# Designing a minibinder against an MPN domain-containing protein

A protein surface that mixes hydrocarbon with charge poses a double problem: a binder must cover the nonpolar side chains while leaving the charged ones with partners or access to water. The site studied here, on an MPN domain-containing protein from Sphingomonadaceae, was of this kind, a largely helical patch of leucine, isoleucine, valine and alanine interspersed with arginines. All structures and binding effects described below were computed, and none was measured.

Target sequence: MADVETLRVIHIDAAGGVIAVEDYPGNASAVALPLRRVIGDALRLDTRGLILSHNHPGGDPQPSAADRAATSLLARVAAALGIRVHDHLIRGGGRCVSFRQLGLL

Starting binder sequence: MPFPYTREDIELLFEIFPAYGRLLASRLRARGDPRLPRLRAAWRRSYRRLLRARDGPPQAVAALFAEAFARLRERYAR

The predicted pose of the binder on its target:
């Protein structure tokens, strides 16, 4: 019954166009972002912007401590690569929470 | 303010920078691009600078990485 958290990453080019949407399967809600795969894909695609989205199968869309730590790490590494993390959205229980709106990005 | 880099972040960047250099070099080589020697030289210069700064404050090293990635991307694009 418990569903797997899935990370969707939207890759955006320098002109603001969507160049790819990649889905990264994960484990339960405490799973860290697949940083190496996301960064590897971003480098191959010449990504300049990222929008992250993932689900909380348990229904609570609030970011966990693990979600916040992983997103912060990705944002720091991406910044050094010249890539902006525009937002991270969490879906759960028919709701959607934004890291940007919460001040976490 | 928004990006307090850690020592672990710096070590990860030291893994990523050579991988990026190899990616770009592979693309130039695949098409016989005459810019390949200049790309490699820019990469080596940046990497030596990063190695010399490695033990410095993480925020300062991260700034050098940002410059290094930007320079390499620029050389690839030209």
């Amino acid at each position: 019954m418990a569903d797997v958290e899935t990370l969707r990453v939207i890759h955006i080019d320098a002109a603001g166009g969507v160049i790819a949407v990649e889905d990264y399967p994960g484990n339960a809600s405490a799973v860290a972002l697949p940083l190496r795969r996301v960064i590897g894909d971003a480098l191959r695609l010449d990504t300049r912007g990222l929008i992250l989205s993932h689900n909380h199968p348990g229904g609570d869309p609030q970011p966990s401590a693990a979600d916040r730590a992983a997103t912060s790490l990705l944002a720091r590494v991406a910044a050094a690569l010249g890539i902006r993390v525009h937002d991270h959205l969490i879906r759960g229980g028919g709701r959607c929470v934004s890291f940007r709106q919460l001040g976490l990005l | 303010m928004p990006f307090p880099y850690t020592r672990e972040d710096i070590e990860l960047l030291f893994e990523i920078f050579p991988a990026y250099g190899r990616l770009l070099a592979s693309r130039l080589r695949a098409r016989g691009d005459p810019r390949l020697p200049r790309l490699r030289a820019a990469w080596r210069r940046s990497y030596r600078r990063l190695l010399r700064a490695r033990d410095g404050p993480p925020q300062a090293v991260a700034a050098l990485f940002a410059e290094a990635f930007a320079r390499l991307r620029e050389r690839y694009a030209r």

The 78-residue binder met the target through its N-terminal loop and its first and third helices. Each trial altered the parent sequence, meaning the best design up to that point, and was compared with it.

## 1. L13->M

Swapping in L13->M was predicted to weaken binding. In the parent sequence, L13 of the first helix rested against target A80, whereas the variant could not be placed on the target with confidence. Methionine is also nonpolar but is longer and more flexible, so leucine's branched shape may have fitted better. L13 was retained.

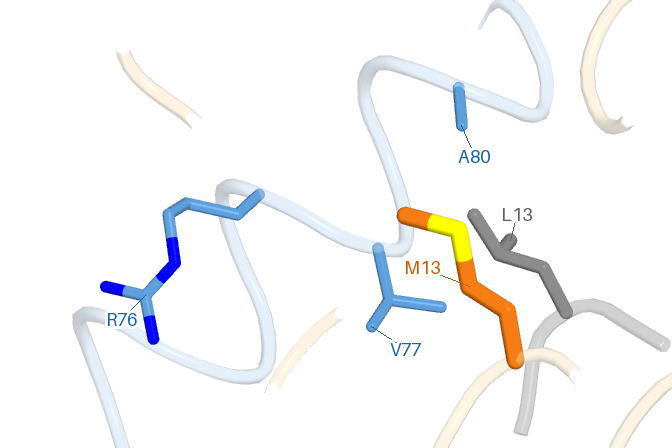
L13->M is shown near target R76, V77 and A80, with the old side chain in gray, the new one in orange and target residues in blue. In every panel, a dashed line is a polar contact in that particular model; the discussion ignores those that don't recur across predictions.

## 2. F3->Y/R29->E

The predicted verdict on F3->Y/R29->E was improved binding. In the binder's N-terminal loop, F3 had lain across target A75, R76 and A79, and Y3 kept the first two of these contacts. Position 29, in the first helix, had no stable contact before or after. Tyrosine's hydroxyl may have suited a partly exposed site, or the charge reversal may have favored an arginine-rich target, but the effects could not be separated. Both substitutions were carried forward.

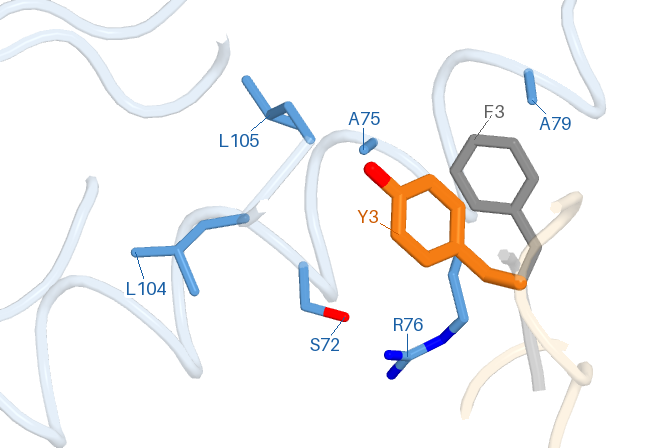
F3->Y is shown with target residues including A75, R76 and A79.

## 3. P4->E

The computed binding call for P4->E was a large gain. Both proline and glutamate at this loop position only grazed target R76, so the contacts did not explain the result. Glutamate adds negative charge, frees the backbone from proline's ring and supplies an amide hydrogen, any of which might have helped. E4 entered the parent sequence.

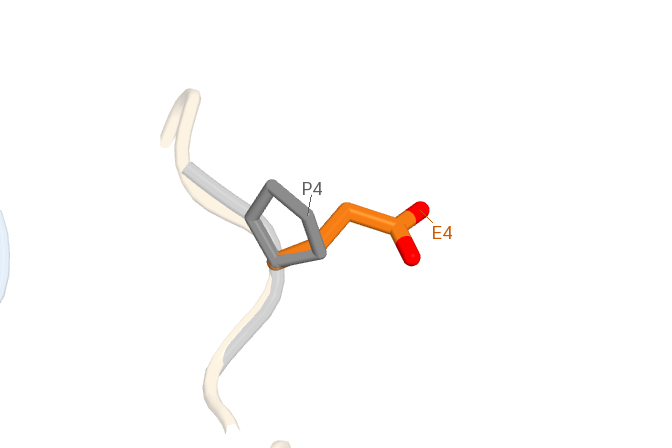
P4->E is shown in the binder's loop, with no target residue close enough to be drawn.

## 4. F65->L/R73->F

Introducing F65->L/R73->F was predicted to leave a much weaker binder, and the pair was discarded. Both positions lay in the third helix. F65 had been only marginally in contact with target A80, while R73 had leaned against target R48, despite their like charges, and hydrogen-bonded to the backbone of target L81. No reliable complex emerged for the variant. Phenylalanine's side chain cannot make that hydrogen bond, a plausible cause that this trial did not isolate.

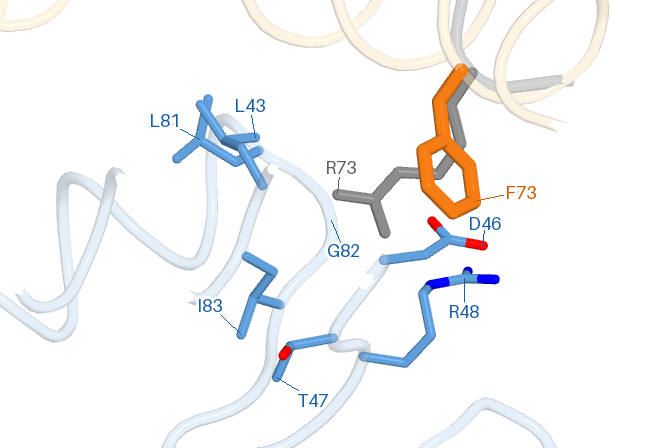
R73->F is shown near target D46, R48 and L81, with the variant laid onto the earlier design's pose.

## 5. E4->Q/L23->F

With E4->Q/L23->F, modelled binding worsened sharply. Binder E4 had been at the fringe of target R76, and L23, in the first helix, had nestled against target L43 and R44. The variant's position on the target was uncertain. Glutamine removed a negative charge and phenylalanine brought a bulky ring, and either could have been responsible. Neither was kept.

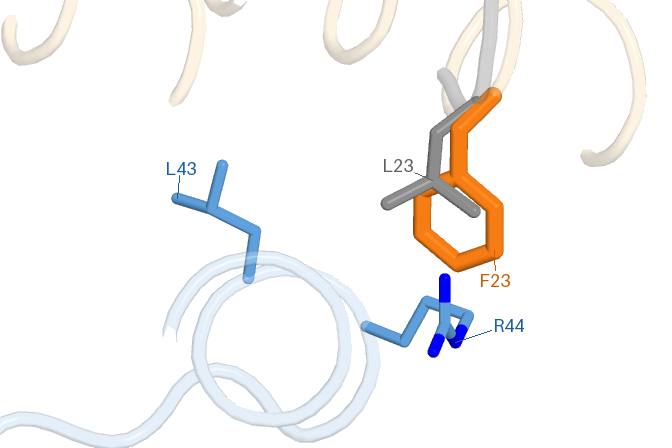
L23->F is shown beside target L43 and R44.

## 6. E15->D

The prediction for E15->D was a large loss. E15, in the binder's first helix, had formed a salt bridge with target R36, and D15 still formed one, so no missing contact accounted for the result. Aspartate is one methylene shorter and less favorable in helices, which may have strained the pairing or the helix. The parent sequence kept E15.

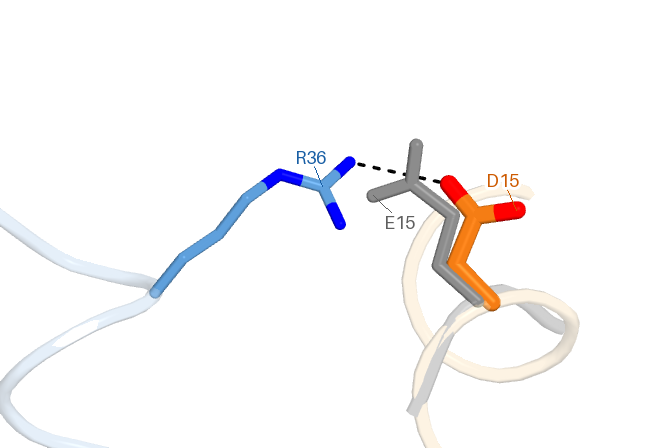
E15->D is shown with target R36.

## 7. Y5->F/L23->V

Swapping in Y5->F/L23->V was expected to weaken binding greatly. Y5, in the binder's loop, had lain against target R76 and hydrogen-bonded to its backbone, while L23 had covered target L43 and R44. The variant lacked a dependable binding geometry. Phenylalanine has no hydroxyl to donate a hydrogen bond, and valine has less reach than leucine, so both changes were suspect. The pair was dropped.

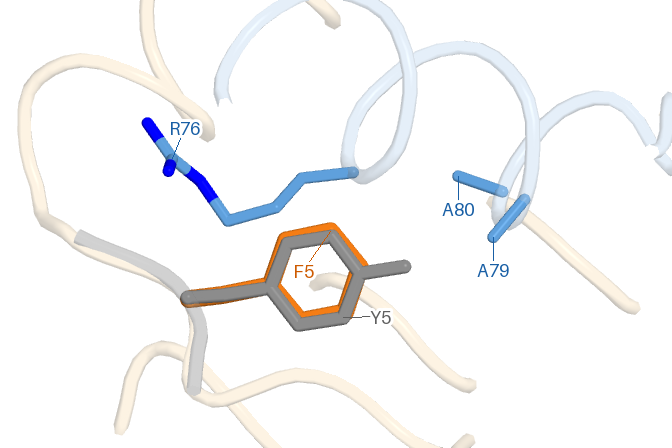
Y5->F is shown near target R76, A79 and A80.

## 8. D9->E/L12->F

The computed verdict on D9->E/L12->F was far poorer binding. In the first helix, D9 had contacted target R76 and formed a salt bridge with it, and L12 had touched target L35. The new contacts were unknown because the variant could not be positioned reliably. Both substitutions preserved general chemistry but added size, suggesting crowding at one or both sites. Neither was adopted.

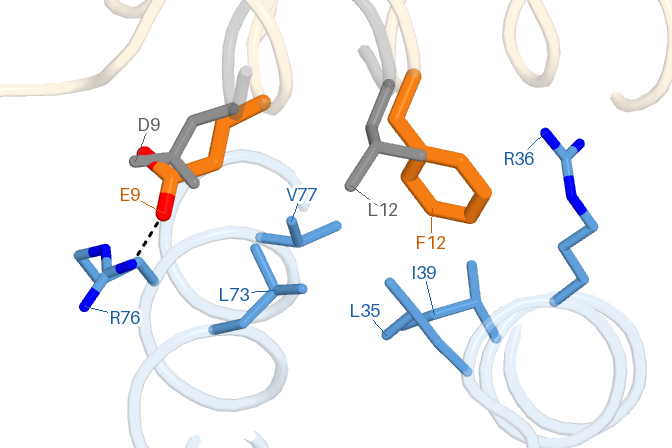
D9->E/L12->F is shown with target residues including L35, L73, R76 and V77.

## 9. L12->Y

The predicted call for L12->Y was a loss. Y12 kept leucine's contact with target L35 and also reached R36, but elsewhere binder R73 no longer rested against target R48. The larger ring may have shifted the binder slightly, consistent with the preceding trial's phenylalanine. Touching more target residues at one position did not make a better design, and L12 stayed.

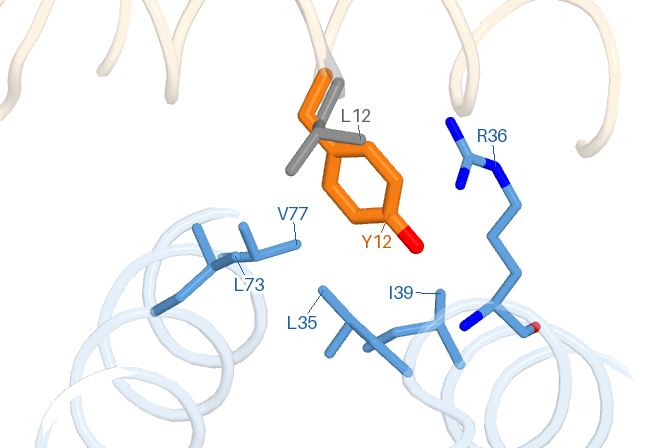
L12->Y is shown with target L35, R36, I39, L73 and V77.

## 10. F69->W

Introducing F69->W was predicted to leave a far weaker binder. F69, in the third helix, had pressed against target L81, whereas the tryptophan variant gave no trustworthy arrangement of the two proteins. The larger indole ring probably did not fit where the phenyl ring had. F69 was retained.

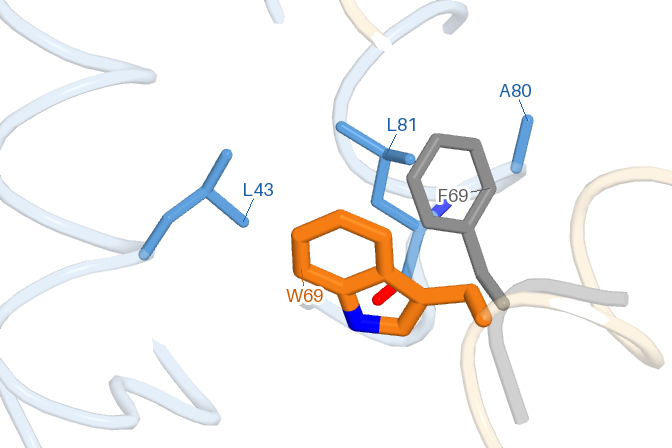
F69->W is shown near target L43, A80 and L81.

## 11. Y5->E

With Y5->E, predicted binding fell steeply, and the substitution was rejected. Y5 had engaged both the side chain and the backbone of target R76, and without it the complex was poorly defined. Glutamate could in principle pair with arginine, but it offers neither a ring nor a side-chain hydrogen-bond donor. Together with trial 7, this suggested that the position called for tyrosine's particular chemistry.

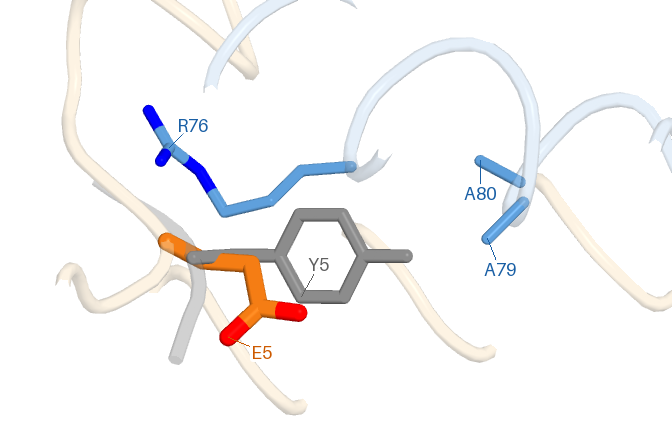
Y5->E is shown near target R76, A79 and A80.

## 12. A66->M

The modelled call for A66->M was a large loss. A66, in the binder's third helix, had sat directly against target A80, and the variant had no convincing placement. Contact between two alanines implies a close approach of the backbones, which probably left no room for methionine. A66 remained.

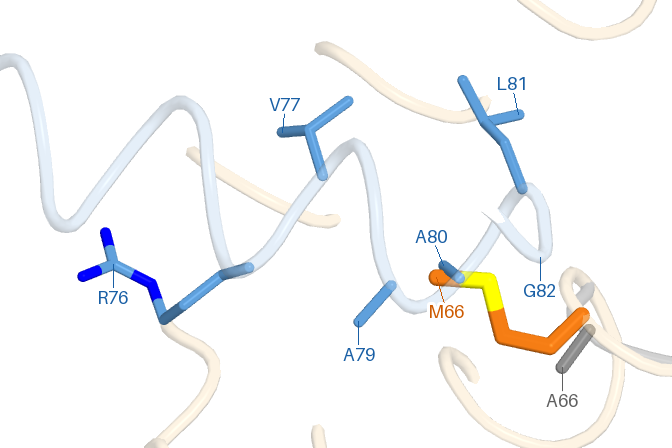
A66->M is shown near target A79, A80 and L81, with the variant laid onto the earlier design's pose.

## 13. E4->H/L23->M

Swapping in E4->H/L23->M was predicted to reduce binding substantially. The parent sequence had E4 just brushing target R76 and L23 against target L43 and R44, but the variant's contacts could not be established. As in trial 5, removal of the charge at position 4 coincided with replacement of L23, so the cause remained ambiguous. Both original residues were kept.

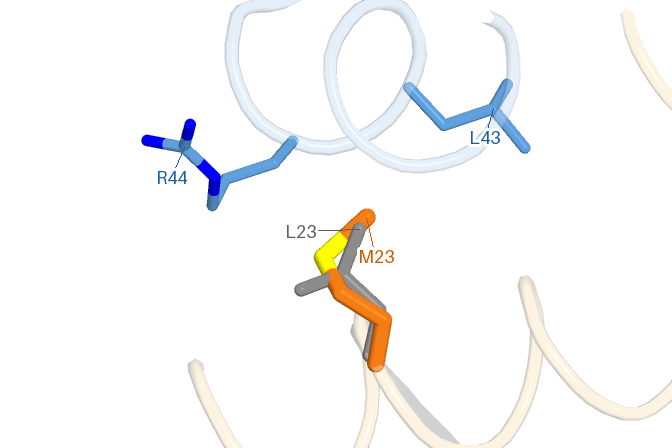
L23->M is shown beside target L43 and R44.

## 14. L13->A/F65->M

The computed verdict on L13->A/F65->M was much worse binding. Binder L13 had made firm contact with target A80, which F65 only skirted, and the variant's binding mode was unresolved. Alanine may have left a cavity, in keeping with the preference for leucine in trial 1, although F65->M could also have contributed. The pair was discarded.

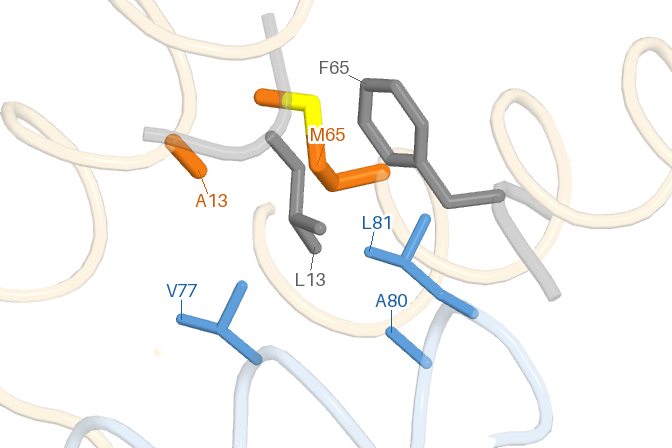
L13->A/F65->M is shown with target V77, A80 and L81.

## 15. L12->I/F65->L

The predicted call for L12->I/F65->L was a gain. Where L12 had touched only target L35, I12 also met L73 and V77, and the neighboring binder residue L13 gained contact with target L81. L65 had no persistent contact with the target. Isoleucine's branching close to the backbone may have filled this nonpolar patch better than leucine or the aromatic rings, though its effect was not isolated. The tolerance of L65 here also pointed toward R73->F as the likelier problem in trial 4. Both substitutions were carried forward.

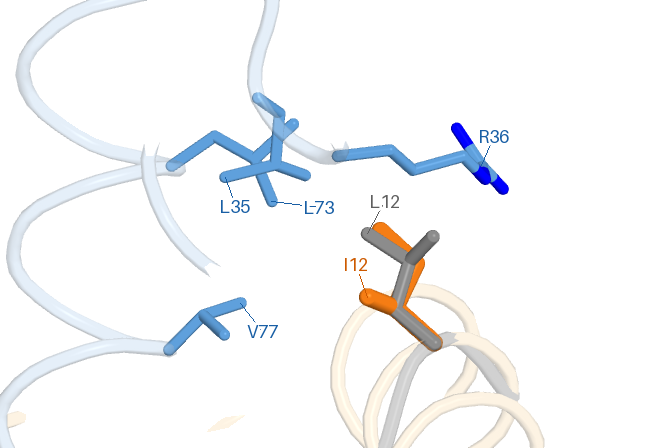
L12->I is shown with target L35, R36, L73 and V77.

## 16. D9->P

Introducing D9->P was predicted to leave a stronger binder. The salt bridge to target R76 disappeared, but P9 lay against both R76 and target L73. Nearby, binder P2 reached target A79, binder E8 met target L73, and E4 gained a backbone hydrogen bond to R76, while Y5 lost a contact with target A80. Proline is often tolerated near the start of a helix, and its compact ring may have settled the adjoining loop against the target. P9 was adopted.

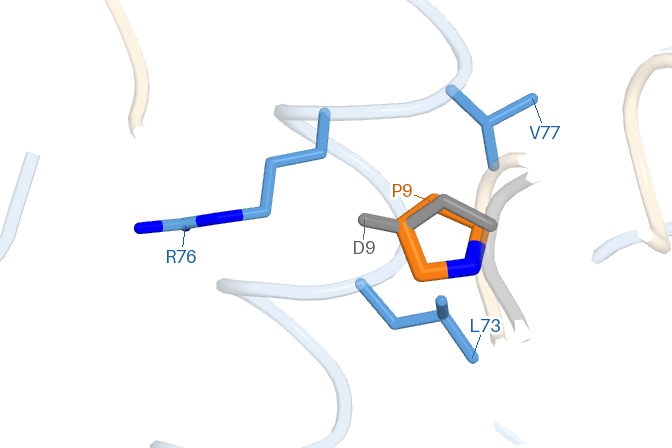
D9->P is shown with target L73, R76 and V77.

## The best design and what the target favored

The best design came from trial 16 and carried F3->Y/P4->E/D9->P/L12->I/R29->E/F65->L. It was predicted to bind far better than the starting sequence, with a confidently modelled interface.

Final binder sequence: MPYEYTREPIEILFEIFPAYGRLLASRLEARGDPRLPRLRAAWRRSYRRLLRARDGPPQAVAALLAEAFARLRERYAR

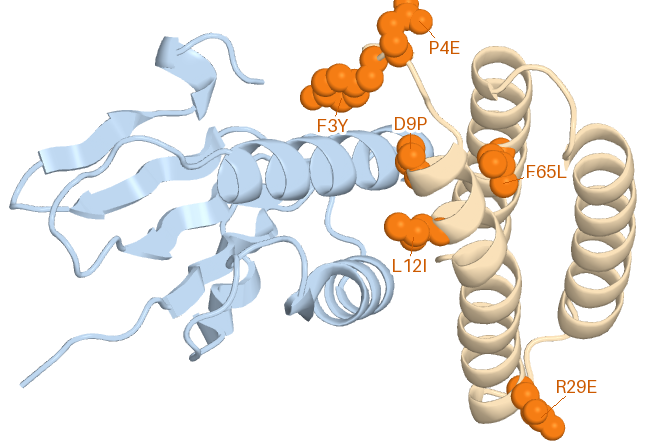
The final complex is shown with the target in pale blue, the binder in pale orange and the side chains that differ from the start as orange spheres.

The predictions favored closely fitted nonpolar side chains at the center of the interface. Binder I12 covered target L35, L73 and V77, and L13 covered V77, A80 and L81. A small residue at binder position 66 faced target A80, and phenylalanine at 69 faced L81. Binder Y20 and L23 extended the contact to target L43, although Y20 was never varied and L23 never alone.

Around target R76, the predictions favored the binder's Y3, Y5 and P9, with glutamate at position 4, and a salt bridge from position 9 was dispensable. At the edges, they favored glutamate at binder position 15 for target R36, and retained binder R27 and R73 as hydrogen-bond donors to the backbone of target R44 and L81.

The changes to avoid, by the same predictions, were added bulk at binder positions 12, 66 and 69, replacement of L13 or Y5, and shortening of E15. Even chemically conservative substitutions often lowered predicted binding, which suggested that this site was as selective for side-chain shape as for polarity.